User: A glutamate on a helix of my target, an archaeal DUF1801 domain-containing protein, meets all three CDR loops of a nanobody.

Target: MNQGDSMKNESLLSIWIEAKEVIEPLCEGLPVLTDEPGDWRVETPSGRPFITLRIQKSHVGLYLLPMYYHPHIRPQSMDAYLKGKSTFRFVRTKPLPVDGIQDIIERARAMIGTY

Starting nanobody: QVQLVESGGGPVEAGGSLRLSCAASGRTASKYHMAWFRQAPGKEREFLSVLTRRGDLLSIADSVKGRFTMSRDPAKITVYLQMNGLKPEDTAVYYCAATKYLIYSVMRSPSGYDDWGQGTQVTVSS

The two are predicted to dock like this:
């Protein structure tokens, strides 16, 4: 077993744990489709995707469908983490942007029913 | 920057228990990740455990898993280390450490933490 891979896996799980800790209270009352270590998926009440938080090979991905349709909700502090139109990537060598995550999830929740 | 003060150390017999406390002070103390480390005589500082800012477990060393439990008070300014089943090899100075912006790739390393307490001695007799 490679110790570097073990530390990488632990770091990615830790990012996922802390990101979920920030996001989950802001999703109170929304349907949870998947709730497994490293893979957490939340839908709108009408069954559309809202959030996917997943461990990937080298990062934790936060997919946020409301942001695809309403890009203006993204705070400037989150630009450094953006990949494409609807995904943030968090890496183990940078701090998790907790305040920015909280901000965008609050804004995204306000967009439910508009996409 | 936070100021950290450990307490609760002392002598204890093998098999016994101790509860260590670490009080953080400063304007934003509740926004810090906090960890426990220890240093036995002649050894390097050893990582024990680290919590999120809200008190959820991020990592714990295998050497103490099942015997030690780290927790954080509701106000998020104090962390505890409950140590059960103590052994003579647990004899060390126990340190509280904190960082506001945790780098997860070094969360088990002393280099990942900006603020340190002075330590509290735990001595386990056989």
């Amino acid at each position: 077993m490679n110790q570097g891979d073990s530390m990488k896996n632990e770091s990615l799980l830790s990012i996922w744990i802390e990101a979920k800790e920030v996001i989950e209270p802001l999703c109170e009352g929304l349907p949870v489709l998947t709730d497994e270590p490293g893979d957490w998926r939340v839908e709108t009440p009408s069954g559309r995707p809202f959030i996917t938080l997943r461990i990937q090979k080298s990062h934790v991905g936060l997919y946020l469908l409301p942001m695809y349709y309403h890009p203006h909700i993204r705070p400037q502090s989150m630009d450094a983490y953006l990949k494409g139109k609807s995904t943030f990537r968090f890496v183990r060598t940078k701090p998790l942007p907790v305040d920015g995550i909280q901000d965008i999830i609050e804004r995204a929740r306000a967009m439910i029913g508009t996409y | 920057q936070v100021q950290l003060v450990e307490s609760g150390g002392g002598p204890v017999e093998a098999g016994g228990s101790l509860r260590l406390s670490c009080a953080a002070s400063g304007r934003t103390a509740s926004k810090y990740h906090m960890a426990w480390f220890r240093q036995a005589p002649g050894k390097e500082r050893e990582f024990l455990s680290v919590l999120t800012r809200r008190g959820d477990l991020l990592s714990i060393a295998d050497s103490v898993k099942g015997r030690f439990t780290m927790s954080r008070d509701p106000a998020k300014i104090t962390v505890y280390l409950q140590m059960n089943g103590l052994k003579p090899e647990d004899t060390a100075v126990y340190y509280c450490a904190a960082t506001k912006y945790l780098i997860y790739s070094v969360m088990r390393s002393p280099s990942g933490y900006d603020d340190w307490g002075q330590g509290t001695q735990v001595t386990v007799s056989s």

What surrounds it?

Model: That is E18, numbering sequentially along each chain without an antibody scheme. The target site also includes helical E10, S14 and E21, and a loop from R92 to P97. All structures and binding outcomes here are predicted, not measured.

User: Binder S105 in CDR3 lies against target R92 and hydrogen-bonds to its backbone. Summarise the binding consequence of S105T.

Model: Greatly reduced predicted binding compared with the template, meaning the best design so far. No reliable pose emerges. Threonine's branch may disturb the backbone pairing with R92.

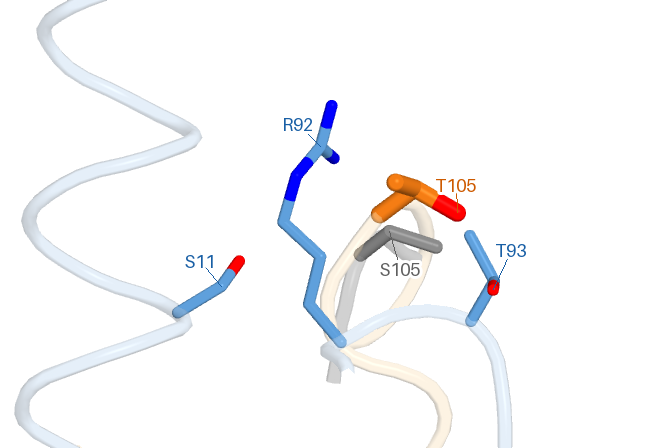
S105T is overlaid on the template pose, with the old side chain gray, the new one orange and target S11, R92 and T93 blue. These views use one predicted model apiece and draw its polar contacts as dashes; only those that persist from model to model count as bonds in the text.

User: Binder R54 in CDR2 touches target E21 and hydrogen-bonds to its backbone. Would R54N strengthen binding?

Model: No, it is predicted to weaken sharply, with no dependable placement. Asparagine may be too short to preserve those contacts.

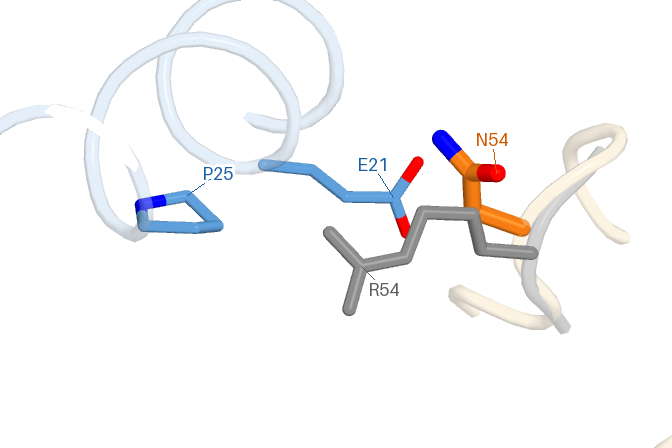
R54N is overlaid on the template pose near target E21 and P25.

User: Binder D56 in CDR2 sits near the like-charged target E21. Does D56Q improve on the template?

Model: No, modelled binding declines steeply and the pose is uncertain. Removing a repulsion ought to help, so the contacts don't explain this.

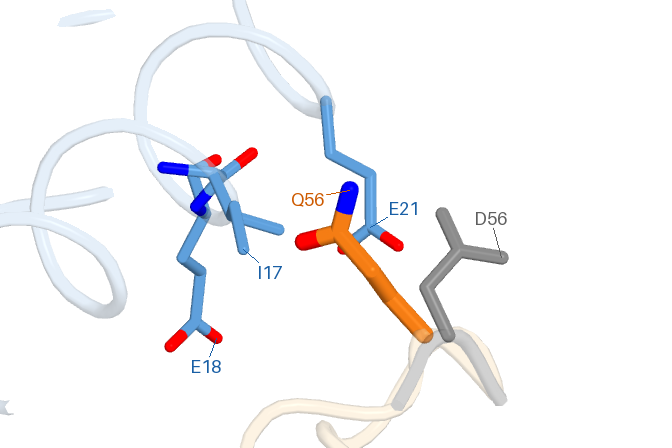
D56Q is overlaid on the template pose beside target I17, E18 and E21.

User: Binder H33 in CDR1 touches and hydrogen-bonds to target E18, while Y101 in CDR3 rests on target P95. Would one anticipate weaker binding from H33T with Y101N?

Model: No, better binding is expected, and this variant becomes the template. T33 only grazes E18, N101 still meets P95, and binder Y104 now leans on E18. Binder L58 loses its hydrogen bond to target S14, and I103 its contact with target K94. Smaller residues may ease crowding, but neither substitution can be credited alone.

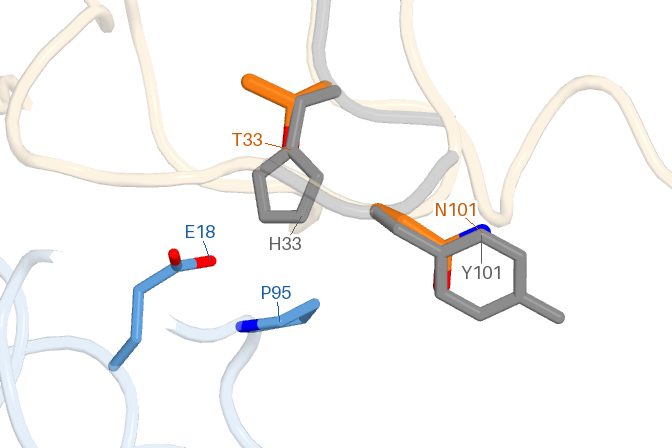
H33T and Y101N are shown with target E18 and P95.

User: Binder N101 meets P95. Y104 in CDR3 touches target S11, S14, I15, E18 and R92, hydrogen-bonding to S11, E18 and R92. True or false: N101D with Y104G binds less tightly.

Model: True, far less tightly by prediction, with no credible pose. A new negative charge may suit this acidic site poorly, though the pair doesn't isolate the cause.

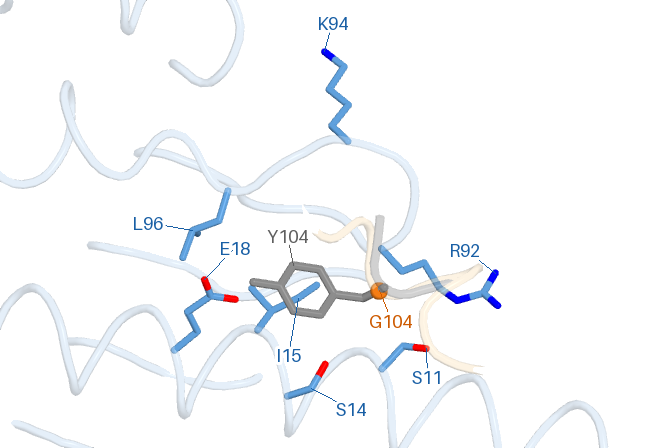
Y104G is shown with target residues including S11, E18 and R92.

User: In the binder's CDR2, L57 grazes target I17, and L58 lies against S14, I17 and E18. Summarise the effect of L57F with L58W.

Model: Much weaker computed binding, without a settled pose. The aromatic rings may be too bulky beside the helix, and either could be responsible.

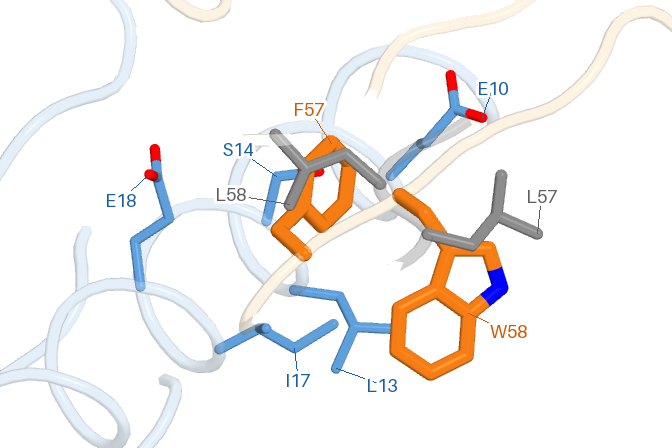
L57F and L58W are overlaid on the template pose near target S14, I17 and E18.

User: Binder Y104 still spans the target helix and R92. Would Y104G alone strengthen binding?

Model: Yes, it is predicted to get stronger, and this becomes the template. G104 keeps the backbone hydrogen bonds to S11 and R92, so the ring appears dispensable. Binder T33 and R54 gain hydrogen bonds to target E18 and E21 respectively, and binder K100 forms a salt bridge with target D99, although binder R53 loses its bridge to E18. Glycine may let the loops settle differently. This also implicates N101D in the earlier pair's loss.

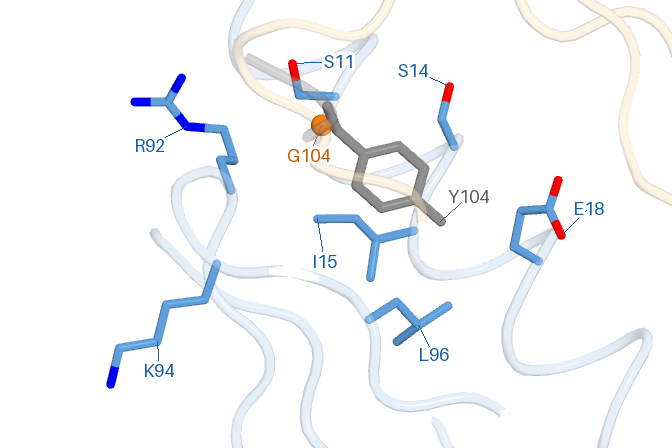
Y104G is shown amid target S11, S14, I15, E18 and R92.

User: Binder R54 now touches target E21 and hydrogen-bonds to it through its own backbone. Does R54K improve on the template?

Model: No, predicted binding falls steeply, leaving no trustworthy pose. Since asparagine also fares badly, arginine's reach or guanidinium group may matter beyond its charge.

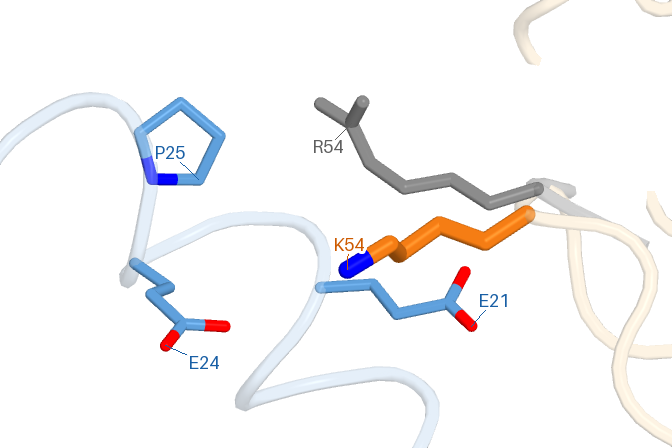
R54K is overlaid on the template pose near target E21, E24 and P25.

User: Binder L102 in CDR3 touches target S14 and pairs backbones with L96. Would one anticipate weaker binding from L102T?

Model: Yes, much weaker binding is expected, and the placement is unreliable. Threonine probably cannot fill the space between helix and loop as leucine does.

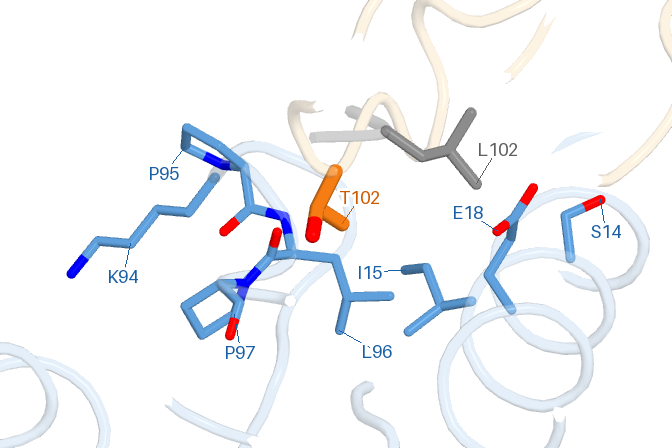
L102T is overlaid on the template pose among target S14, I15, E18 and L96.

User: Binder T52 in CDR2 touches target E18 and E21, hydrogen-bonding to the latter. True or false: T52S binds less tightly.

Model: False; it is modelled to bind more tightly and becomes the template. S52 keeps the E21 bond. Binder R53 regains its E18 salt bridge and adds backbone hydrogen bonds to E18 and E21, while N101 comes off target P95. Losing a methyl group may let CDR2 sit closer.

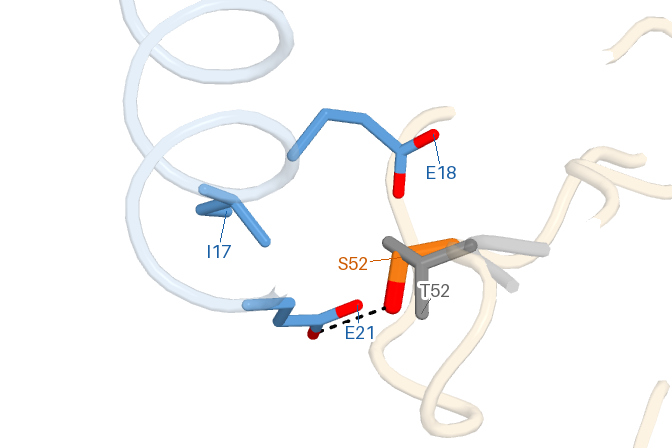
T52S is shown with target I17, E18 and E21.

User: Binder T33 hydrogen-bonds to target E18. Summarise the consequence of T33F.

Model: Sharply reduced predicted binding, with no convincing pose. Phenylalanine cannot make that bond and probably crowds the glutamate.

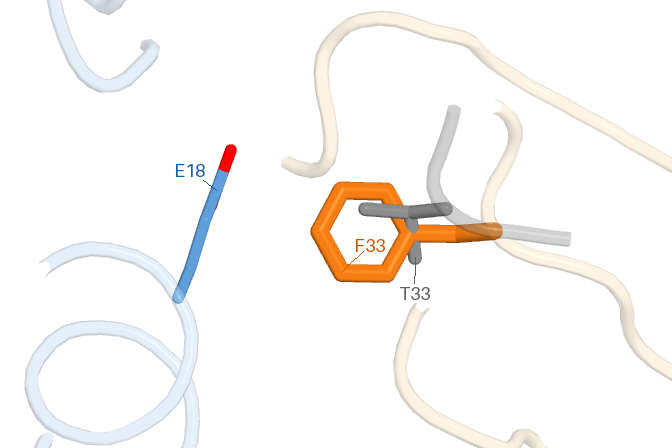
T33F is shown with target E18.

User: Binder I103 in CDR3 lies along target T93, K94 and P95. Would I103W strengthen binding?

Model: No, it is predicted to weaken greatly, with no clear placement. Tryptophan may be too large to fit against this loop.

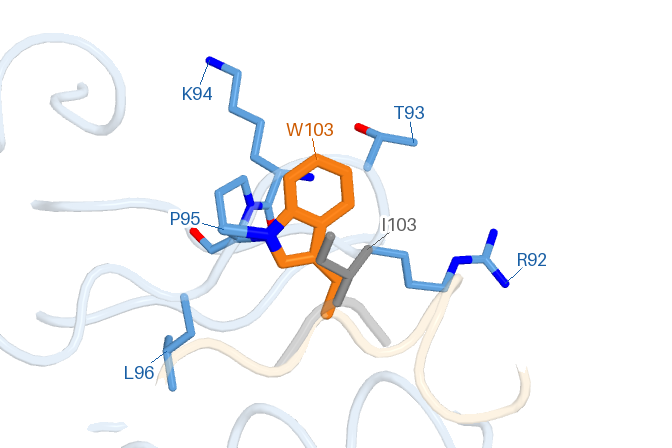
I103W is shown with target R92 through L96.

User: At that same loop contact, does I103E improve on the template?

Model: No, computed binding declines heavily, again without a reliable pose. Together, the two substitutions suggest a need for a moderately sized hydrophobic side chain.

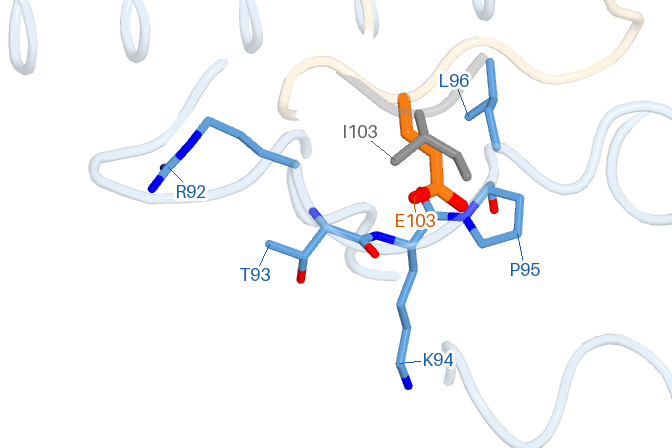
I103E is overlaid on the template pose beside target R92 through L96.

User: Binder R108 in CDR3 forms a salt bridge with target E10. Would one anticipate weaker binding from R108N?

Model: No, comparable binding is expected, and the template keeps R108. N108 only brushes target M7 and E10, so the bridge seems to contribute little, perhaps because water competes for it.

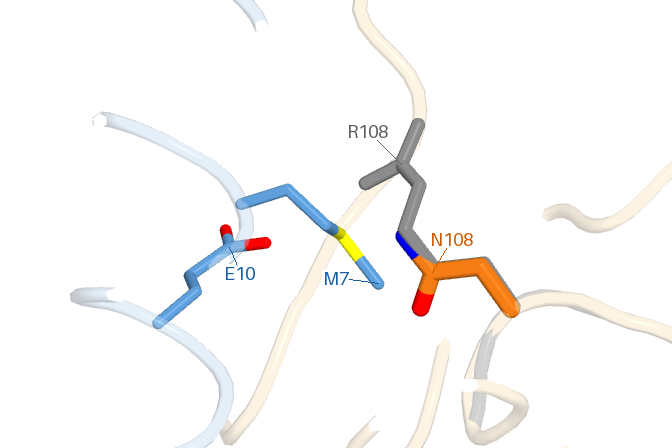
R108N is shown with target M7 and E10.

User: Binder T33 still hydrogen-bonds to target E18. True or false: T33Y binds less tightly.

Model: True, far less tightly in the prediction, and the pose is unresolved. A hydroxyl doesn't rescue the ring, which points to bulk as the problem.

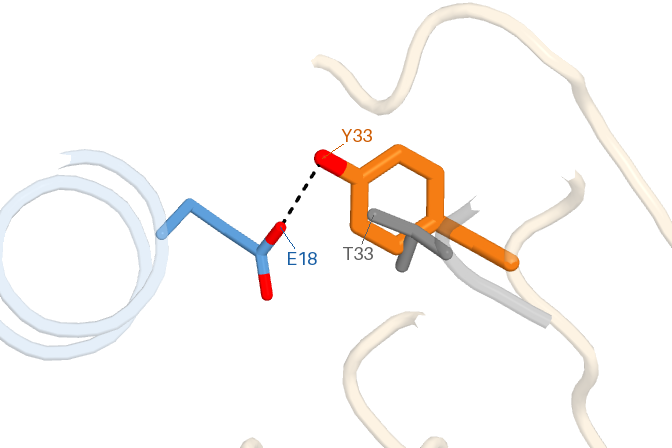
T33Y is shown with target E18.

User: Binder N101 now hydrogen-bonds to the backbone of target L96. Summarise the consequence of N101K.

Model: Greatly reduced modelled binding. K101 rests on target P95 without that bond. Binder L58 gains contact with target E18, but R53 no longer nestles against target E21 and V22, nor K100 against target V98. The long lysine may shift the binder's seating.

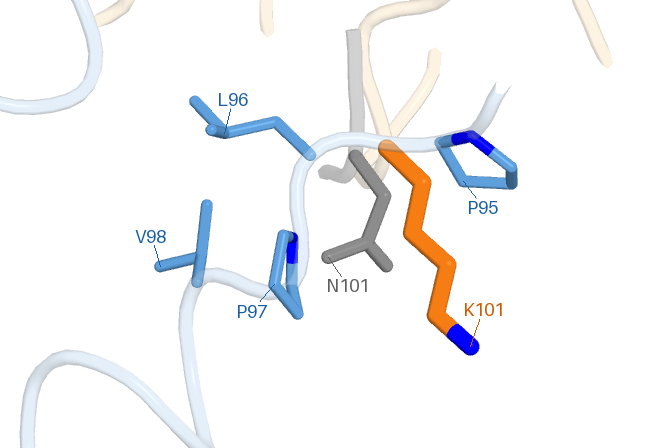
N101K is shown with target P95 through V98.

User: Which design is best overall?

Model: The one carrying H33T, T52S, Y101N and Y104G, which is predicted to bind far better than the start.

Its sequence: QVQLVESGGGPVEAGGSLRLSCAASGRTASKYTMAWFRQAPGKEREFLSVLSRRGDLLSIADSVKGRFTMSRDPAKITVYLQMNGLKPEDTAVYYCAATKNLIGSVMRSPSGYDDWGQGTQVTVSS

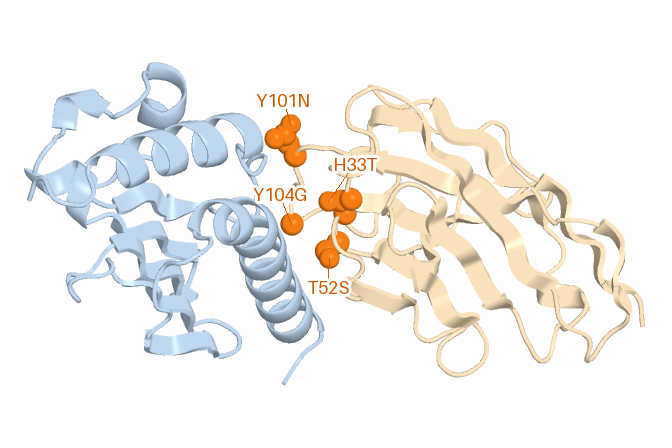
The whole complex shows the target in pale blue and the binder in pale orange, with side chains changed from the start as orange spheres.

User: What does this target want from a binder?

Model: The predictions favor small hydrogen-bonding residues at binder positions 33 and 52, facing target E18 and E21, supported by arginines at 53 and 54. They favor medium aliphatic side chains at 58, 102 and 103, against the target's helix and loop. Binder L102, G104 and S105 pair backbones with target L96 and R92, neutral N101 also bonds to L96, and K100 reaches target D99.

They disfavor large rings at binder position 33 or at 57 and 58 together, charge at 101, threonine at 102 or 105, and tryptophan or glutamate at 103. Binder R54 and D56 are best retained, whereas 108 tolerates asparagine. Overall, close fit and backbone hydrogen bonds appear to count for more here than added bulk or positive charge.